User: The target is a response regulator from Xanthocytophaga. The site is awkward: acidic side chains crowd around a small greasy patch, with a few lysines mixed in. A binder needs positive charge for the acids and something oily for the patch, without pushing its own charges against the lysines. These are the sequences I'm starting from.
Target: MQEKLLIIQTESSVIKTFEAVLGSEYKLIIKNDGLEAIDWLEKGNHADLIIADAGMPYLNSVDFIKELRSNIAHRNTPILILSDLDKVTERNLYIHAGATDFAIKPLSKSQLKQRIRQLLGKSTIDSQDVLLAS
Starting binder: MEDIDEDFELKIRLVKQAFSYFKKARKNKDGGEKEIRKLFRFLYRKRDRFRNAAAKKYKENELGKELIKVLEDFDSAMKKYIKKNGLKYEDFKN

Co-folded model of the target and the binder:
Amino acid sequence: MQEKLLIIQTESSVIKTFEAVLGSEYKLIIKNDGLEAIDWLEKGNHADLIIADAGMPYLNSVDFIKELRSNIAHRNTPILILSDLDKVTERNLYIHAGATDFAIKPLSKSQLKQRIRQLLGKSTIDSQDVLLAS
Amino acid sequence: MEDIDEDFELKIRLVKQAFSYFKKARKNKDGGEKEIRKLFRFLYRKRDRFRNAAAKKYKENELGKELIKVLEDFDSAMKKYIKKNGLKYEDFKN
């Protein structure tokens, strides 16, 4: 059974990239903002992972995370935040709000896939682990 | 001393963010109906939960009172918007 990724993204070029990179392995649910995403979840839908753009419209992304965590149905769903900024302060802000992981765009195809597999609890082999195993 | 709940502060911020965006959206040339429907649906699904939390635990708490107030303000503004634009309230629930 394909895992479901709820992706919150506004830019069509980025959405197209997600579909090309991930669409064969995962079922992608695309929402253009946090309001649509929360509405979808509250209708009883399930996501195995949420990938949210930090710059989402309407809802502040930190408050979006906090709202998800305040609902017992979504309290443990993994959340990956994608941001254009590489600052420790911003990462800590999202993690303290309840994000599971934080990454700076752009991610390579392999980096994106690796992050998703780790967040879904799948075994991955990176170059460090391969070297240690020898 | 005070029985302050970070959850009430979040709820108040969510309603205020929605209300701020509602006020901006209704000034658009197209009347902002698409955006306003999203905002209404978002808060409509949460209203009972937010009101119940405020009424049960924090009856004499200032945050609970503020949450009730901001919910009432948004609901009143939304009802006025629907009436002024000749729309149906039931269409905005779904």
């Amino acid at each position: 059974m394909q895992e479901k990724l709820l992706i919150i993204q506004t830019e069509s070029s980025v959405i197209k990239t997600f579909e090309a990179v991930l669409g064969s392995e995962y079922k992608l649910i695309i929402k253009n903002d946090g309001l649509e995403a929360i509405d979808w979840l509250e209708k009883g839908n399930h996501a195995d992972l949420i990938i949210a753009d930090a710059g989402m419209p309407y809802l502040n992304s930190v408050d979006f995370i906090k709202e998800l965590r305040s609902n017992i149905a979504h309290r443990n769903t993994p959340i990956l935040i994608l941001s254009d900024l590489d600052k420790v302060t911003e990462r800590n802000l999202y993690i303290h709000a309840g994000a599971t992981d934080f990454a700076i765009k752009p991610l390579s195809k392999s980096q994106l896939k690796q992050r998703i597999r780790q967040l879904l609890g799948k075994s991955t082999i990176d170059s460090q682990d391969v070297l240690l195993a020898s | 001393m005070e029985d302050i709940d970070e959850d009430f502060e979040l709820k108040i911020r969510l309603v205020k963010q929605a209300f701020s965006y509602f006020k901006k959206a209704r000034k658009n040339k197209d009347g902002g109906e698409k955006e306003i429907r999203k905002l209404f649906r978002f808060l409509y699904r949460k209203r009972d939960r937010f009101r119940n939390a405020a009424a049960k635990k924090y009856k004499e708490n200032e945050l609970g009172k503020e949450l009730i107030k901001v919910l009432e303000d948004f609901d009143s503004a939304m009802k006025k918007y629907i009436k002024k634009n000749g729309l149906k309230y039931e269409d905005f629930k779904n």

Expert: One caution first: the structures and the shifts in binding described here are all computed, and none has been measured. In the starting model, two binder helices cover the site. On helix 1, Leu10 and Leu14 lie against the target's Glu67, Arg13 forms a salt bridge with its Asp63, and Gln17 hydrogen-bonds to Asp63 and the backbone of Asn60. On helix 2, Lys38, Arg45, Lys46 and Arg49 pair with target acids, while Phe42 covers Leu35, Ile38 and Leu59.

User: Trial 1 is M1H/R49H/R51E: one substitution in the leading loop, two on helix 2. Is it true that this would leave binding to the target unaffected?

Expert: No, binding is predicted to rise plainly, so all three substitutions are carried forward. Only Arg49 touched the target, through a salt bridge with Glu67, and His49 loses it. In the new model the binder's Lys11 pairs with Glu67 instead, and Leu14 reaches the target's Leu59. That replacement may offset the loss, but the three changes can't be separated.

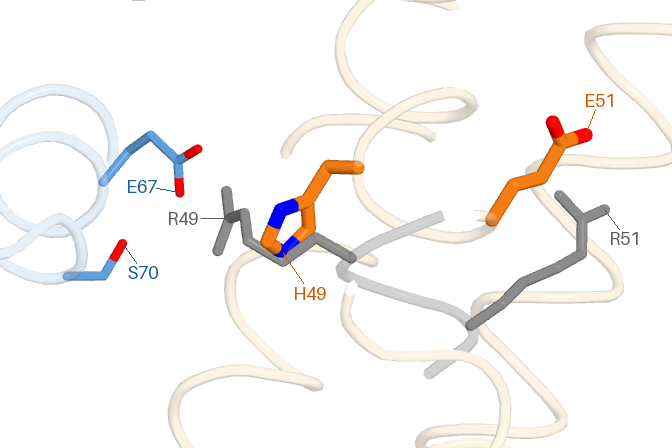
R49H and R51E near the target's Glu67 and Ser70, with the old side chains gray, the new ones orange and the target's residues blue. The close-ups each come from a single predicted structure, whose polar contacts are dashed; some don't hold up in repeat predictions, and the text doesn't count them.

User: Trial 2 puts L14F/R45K on that best design so far. Is binding gained or reduced?

Expert: Reduced, by a large predicted margin; the best design so far stays. Leu14 lay against the target's Leu59, Asp63 and Glu67, and Arg45 formed a salt bridge with Asp39. The variant has no trustworthy modelled pose, so its new contacts can't be read. Lys45 keeps the positive charge, so the bulk of Phe14 is one possible problem, though the pair was only tried together.

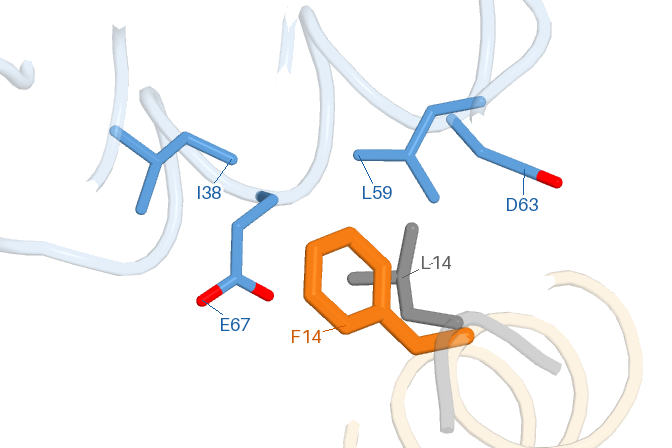
L14F beside the target's Ile38, Leu59, Asp63 and Glu67.

User: Trial 3 is Y21F/R41E, one substitution on each contacting helix. How would binding shift if the binder took them on?

Expert: It would probably weaken, and greatly; neither is kept. Tyr21 rests on the target's Tyr58, and Arg41 pairs with its Asp39. The model can't place the variant reliably. Phe21 is still aromatic, whereas Glu41 would set negative against negative at Asp39, so the charge reversal is the likelier culprit, though not an isolated one.

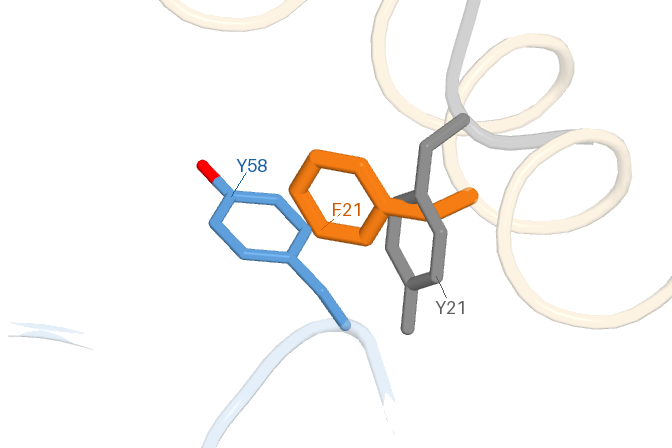
Y21F beside the target's Tyr58.

User: Trial 4 is R13N/L14T, two neighbours on helix 1. Does it disrupt the binder's association with the target?

Expert: Yes, the predicted association is badly disrupted, and the best design so far stands. Arg13 held a salt bridge with the target's Asp63, despite sitting close to the like-charged Lys66, and Leu14 covered Leu59, Asp63 and Glu67. No dependable pose emerges for the variant. Asn13 has no charge to offer Asp63 and Thr14 is smaller and more polar than leucine; either could contribute.

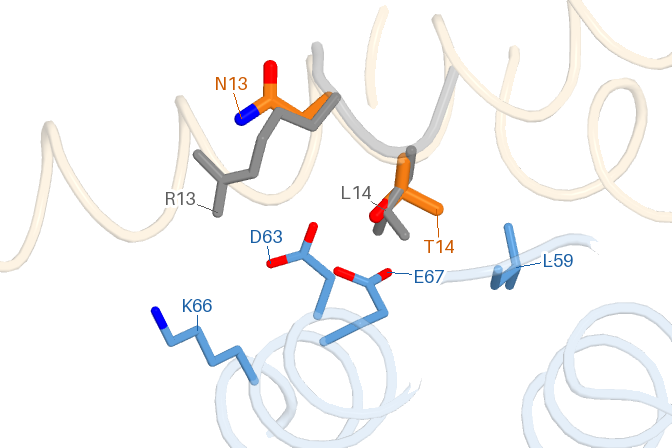
R13N and L14T laid onto the earlier design's pose, near the target's Leu59, Asp63, Lys66 and Glu67.

User: In trial 5, helix 1 takes R13Y/Q17M. True or false: this would boost the binder's affinity for the target.

Expert: False; predicted affinity goes down sharply, and the pair is dropped. Arg13 supplied the salt bridge to the target's Asp63, and Gln17 hydrogen-bonded to Asp63 and to the backbone of Asn60. The variant's pose is too uncertain to interpret. Tyrosine lacks arginine's charge and methionine can't replace glutamine's hydrogen bonds, which probably leaves this polar corner poorly served.

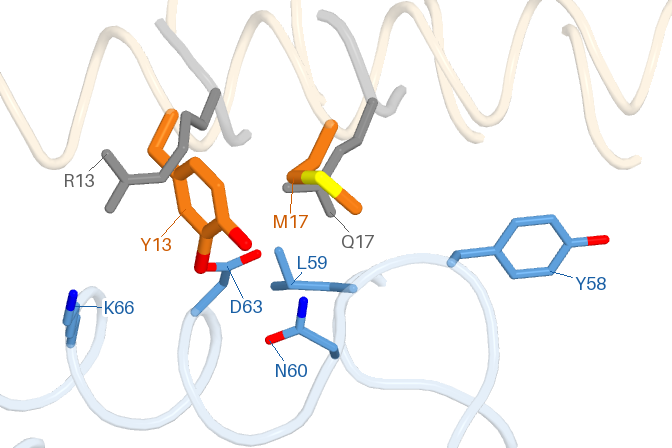
R13Y and Q17M near the target's Tyr58, Leu59, Asn60, Asp63 and Lys66.

User: Trial 6 is R13N/Q17W/Y21V, all on the same helix. How should this variant be ranked against the best design so far in binding the target?

Expert: Far below it, by prediction, so nothing changes. The three original residues served the target's Asp63, Asn60 and Tyr58 in turn: a salt bridge, hydrogen bonds and aromatic packing. The variant gets no reliable placement. Losing the charge at 13 again fits the fall, but this trial can't divide the blame among three substitutions.

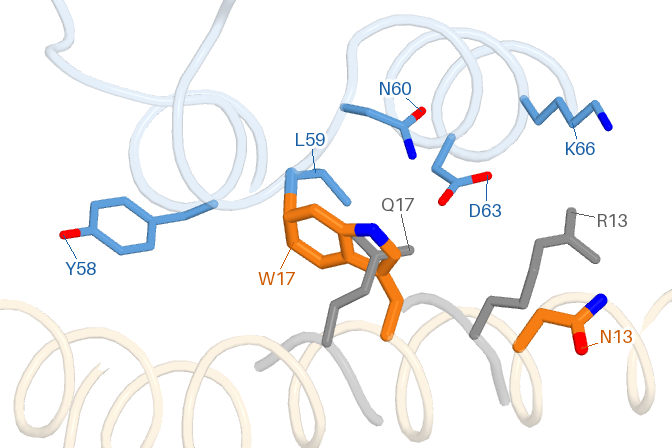
R13N and Q17W near the target's Tyr58, Leu59, Asn60, Asp63 and Lys66.

User: Trial 7 is a single substitution on helix 2, H49K. Is it true that it would leave binding unaffected?

Expert: No, binding is predicted to drop plainly, and His49 stays. Neither side chain settles on the target. Elsewhere, Leu10 and Lys11 lose their contacts with the target's Glu67, while Tyr21 gains a hydrogen bond to the backbone of Tyr58 and Phe42 gains packing on Ile38 and Leu59. The losses at Glu67 may outweigh those gains, but the contacts don't settle why.

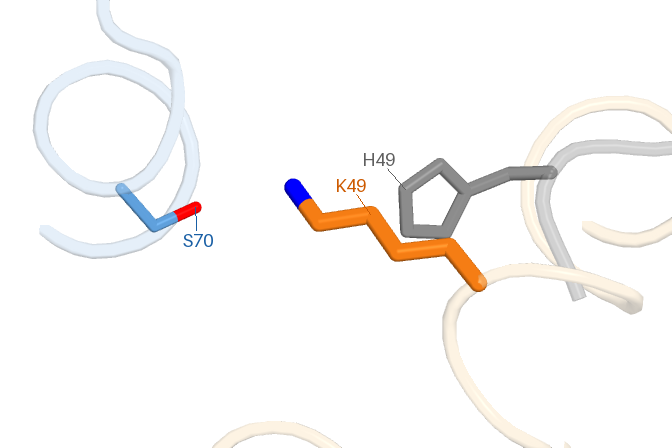
H49K, with the target's Ser70 drawn.

User: Trial 8 changes three helix 2 residues, E35R/F42I/K46R. Is binding gained or reduced?

Expert: Reduced, and heavily, in the prediction; the best design so far is unchanged. Glu35 packs on the target's Tyr58, Phe42 on its Leu35, and Lys46 pairs with Glu42 and Glu67. The variant can't be modelled with confidence. Arg46 keeps the positive charge, so the smaller, non-aromatic Ile42 or the reversed charge at 35 seems a likelier cause.

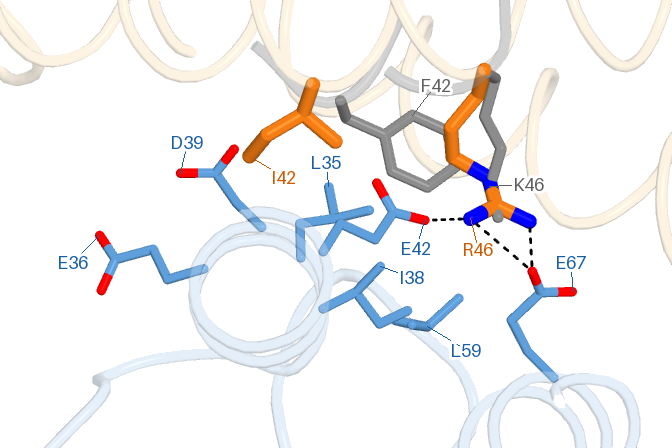
F42I and K46R among the target's Leu35, Glu36, Ile38, Asp39, Glu42, Leu59 and Glu67.

User: Trial 9 is L14I alone. How would binding shift if the binder took it on?

Expert: It would probably not shift, and Leu14 is retained. Ile14 still covers the target's Leu59 and Glu67 but lets go of Asp63. Gln17 gains a hydrogen bond to Asn60, and Leu39 loses its packing on Leu35. The two side chains are similarly oily and similar in size, which probably explains the near tie.

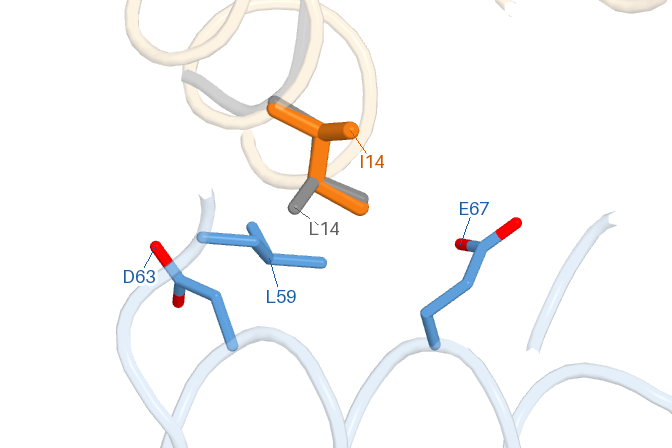
L14I beside the target's Leu59, Asp63 and Glu67.

User: Trial 10 is K24A/Y44N, one substitution on each of the first two helices. Does it disrupt the association?

Expert: Yes, severely, by prediction, and neither is carried forward. Yet none of these side chains, old or new, has a steady contact with the target. Lys11 loses packing on the target's Glu67 and Leu14 on its Asp63, while Phe42 gains Ile38. Those shifts look too small for such a fall; swapping aromatic Tyr44 for polar asparagine may unsettle the binder itself.

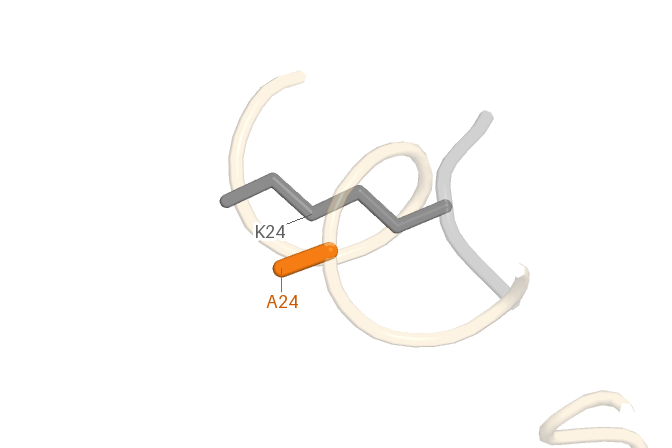
K24A, with no target residue close enough to be drawn.

User: Trial 11 is Y58F on helix 3; this is the binder's own Tyr58, not the target's. True or false: it would boost affinity.

Expert: False; predicted affinity falls a long way, and the binder keeps Tyr58. That residue makes no steady contact with the target, and the variant yields no dependable pose. The ring remains and only the hydroxyl goes, so that group may matter within the binder. The interface contacts don't explain the result.

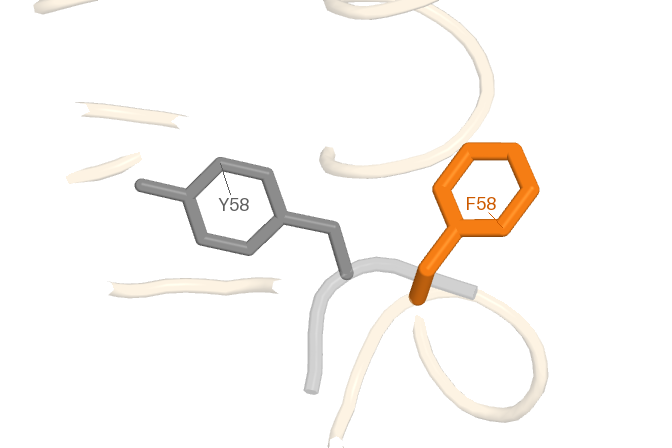
Y58F in the binder, laid onto the earlier design's pose, with no target residue close enough to be drawn.

User: Trial 12 combines L10R/R13W on helix 1 with N94E at the tail. How should it be ranked against the best design so far?

Expert: Far below, by prediction, so it is set aside. Leu10 covered the target's Asp63, Lys66 and Glu67, Arg13 paired with Asp63, and Asn94 only grazed Lys43. The variant's placement isn't reliable. Trp13 can't supply the lost charge, and Arg10 would bring its own charge near Lys66; either might hurt, but the three came together.

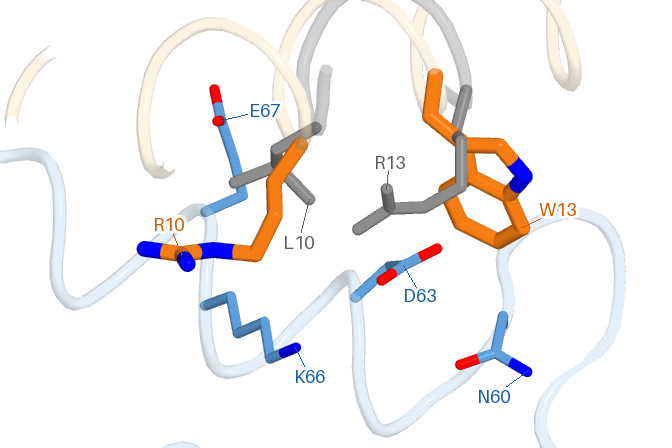
L10R and R13W laid onto the earlier design's pose, near the target's Asn60, Asp63, Lys66 and Glu67.

User: Trial 13 is E2L, in the leading loop. Is it true that it would leave binding unaffected?

Expert: No, binding is predicted to rise plainly, and Leu2 joins the best design so far. Neither residue touches the target steadily. The one contact gained is Phe42 packing on the target's Ile38, well away from the substitution. How the loop would bring that about isn't visible in the contacts, so the cause stays open.

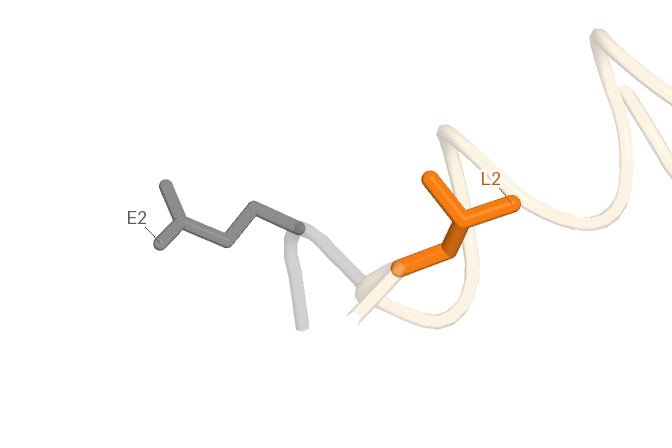
E2L, with the old binder laid onto the new pose and no target residue close enough to be drawn.

User: Trial 14 is K11Q/L14I/F42L, built on that new best design. Is binding gained or reduced?

Expert: Reduced, plainly, in the prediction; all three are dropped. Gln11 swaps a salt bridge with the target's Glu67 for a hydrogen bond and loses another to Ser70. Ile14 gives up Asp63, and Leu42 keeps Leu35 but not Ile38 or Leu59. Leu39 also loses Leu35, and Lys46 loses Glu42. Since L14I alone was neutral earlier, the smaller Leu42 or the uncharged Gln11 may be responsible.

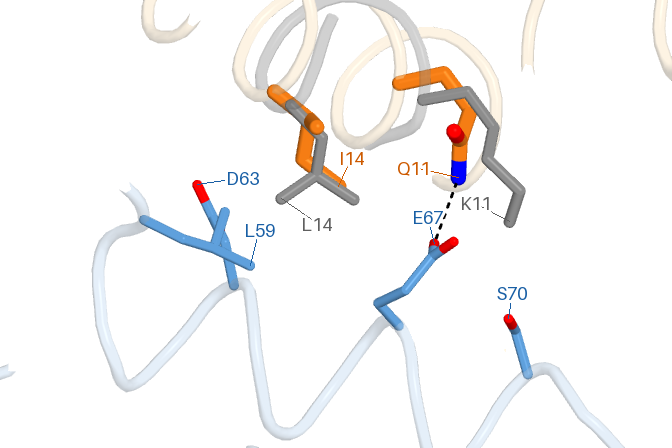
K11Q and L14I near the target's Leu59, Asp63, Glu67 and Ser70.

User: Trial 15 is L14I/K46Q. How would binding shift if the binder took on both?

Expert: It would likely weaken, plainly, so neither is adopted. Lys46 bridged the target's Glu42 and Glu67; Gln46 has no steady contact. Ile14 keeps Leu59 and Glu67, Gln17 gains Asn60, but Leu39 loses Leu35 and Phe42 loses Ile38. With L14I neutral on its own before, the missing charge at 46 is the better suspect.

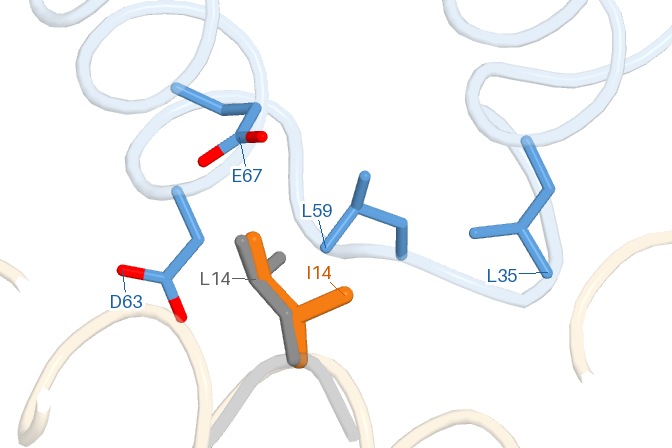
L14I near the target's Leu35, Leu59, Asp63 and Glu67.

User: Trial 16 is R13K/Y21G on helix 1. Does it disrupt the association?

Expert: Yes, very strongly, by prediction, and both are rejected. Lys13 still forms the salt bridge with the target's Asp63, while Gly21 has almost nothing left to lay against Tyr58. Losing the aromatic ring is an obvious candidate, but so is something arginine offers beyond its charge. This pair can't say which.

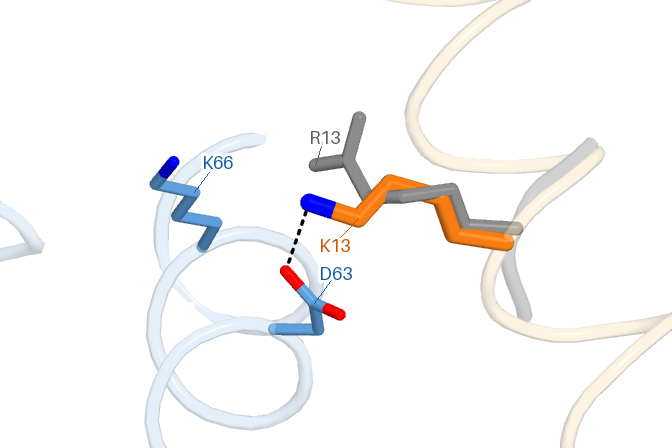
R13K beside the target's Asp63 and Lys66.

User: Trial 17 is K57F/E62K, on helices 3 and 4. True or false: it would boost affinity.

Expert: False; predicted affinity goes down plainly, and the best design so far holds. None of these side chains meets the target. Even so, Leu10 and Lys11 lose their contacts with its Glu67. That loss fits the weakening, but the contacts don't show how changes so far from the interface would cause it.

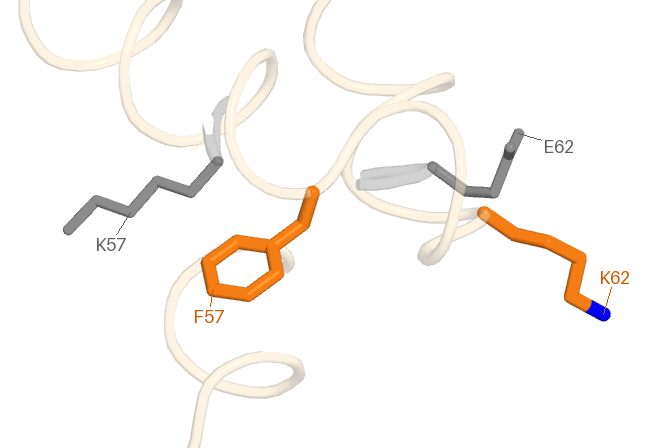
K57F and E62K, with no target residue close enough to be drawn.

User: Trial 18 is K11Q/Y21G, both on helix 1. How should it be ranked?

Expert: Above the best design so far, plainly, by prediction, and both are carried forward. Gln11 keeps only a hydrogen bond to the target's Glu67, and Gly21 merely grazes Tyr58. Meanwhile Arg13 adds packing on Asp63 and Gln17 on Asn60. Phe42 loses Ile38, Lys46 loses Glu42, and Glu35 now sits near like-charged Asp33. The tighter contacts from 13 and 17 may compensate. Gly21 is evidently tolerable here, which shifts suspicion for trial 16 towards R13K.

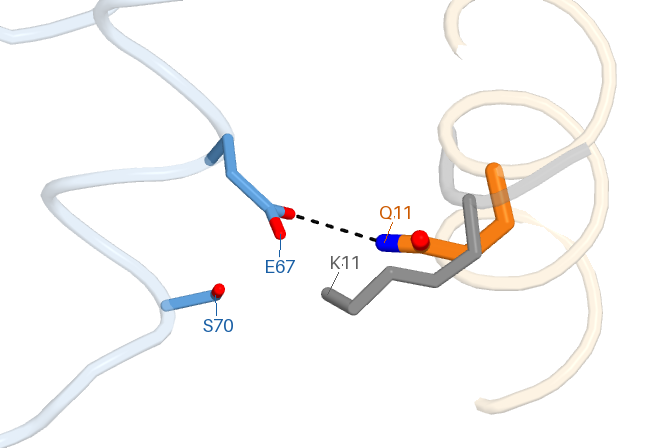
K11Q beside the target's Glu67 and Ser70.

User: Trial 19 is R13Q/F42M, one substitution on each contacting helix. Is it true that it would leave binding unaffected?

Expert: No, binding is predicted to drop severely, and the best design so far survives. Arg13 packs on the target's Asp63 and pairs with it, and Phe42 packs on Leu35. The variant has no believable pose. Gln13 is uncharged and Met42 isn't aromatic, so either loss could matter.

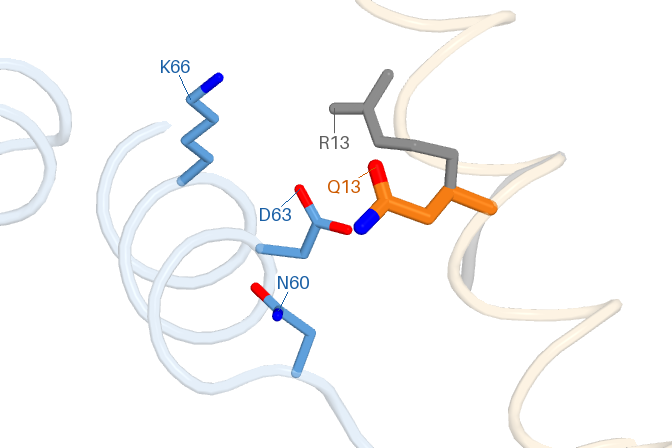
R13Q laid onto the earlier design's pose, near the target's Asn60, Asp63 and Lys66.

User: Which design comes out on top, and what does this target want from a binder?

Expert: The overall best is the trial 18 design, carrying M1H, E2L, K11Q, Y21G, R49H and R51E, and predicted to bind far better than the start.
Final binder: HLDIDEDFELQIRLVKQAFSGFKKARKNKDGGEKEIRKLFRFLYRKRDHFENAAAKKYKENELGKELIKVLEDFDSAMKKYIKKNGLKYEDFKN

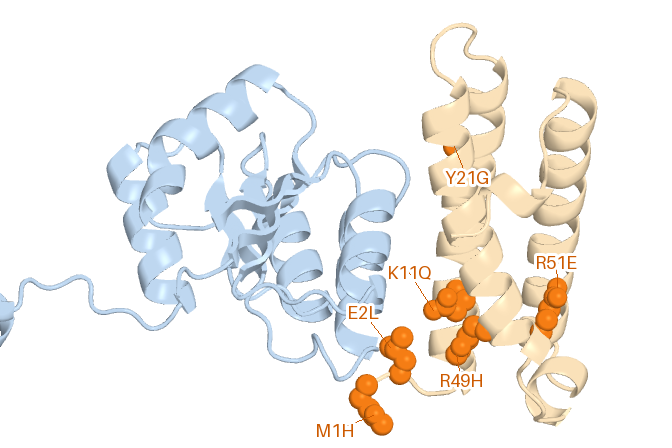
The whole final complex, with the target pale blue, the binder pale orange and the side chains that differ from the start shown as orange spheres.

User: And the general lessons?

Expert: The predictions favor arginine at 13, facing the target's Asp63: every replacement tried, even lysine, came with a large loss, though always alongside another substitution. Gln17 suits the polar spot at Asn60 and Asp63. Position 14 wants a mid-sized oily side chain; leucine and isoleucine rank level, while phenylalanine and threonine appeared only in failing pairs. Leu10 covers the same stretch. On helix 2, phenylalanine at 42 looks best against Leu35, since isoleucine, leucine and methionine all featured in weaker combinations. Positive side chains at 38, 41, 45 and 46 answer the acids Asp33, Glu36, Asp39, Glu42 and Glu67; position 38 was never varied, and the others only in company.

Positions 11 and 21 are more forgiving: glutamine and glycine were accepted there together. What to avoid is removing or reversing charge opposite the acids, putting lysine at 49, or assuming that residues away from the interface are free to change. The binder's own Tyr58 touches nothing on the target, yet losing its hydroxyl alone was predicted to be very costly.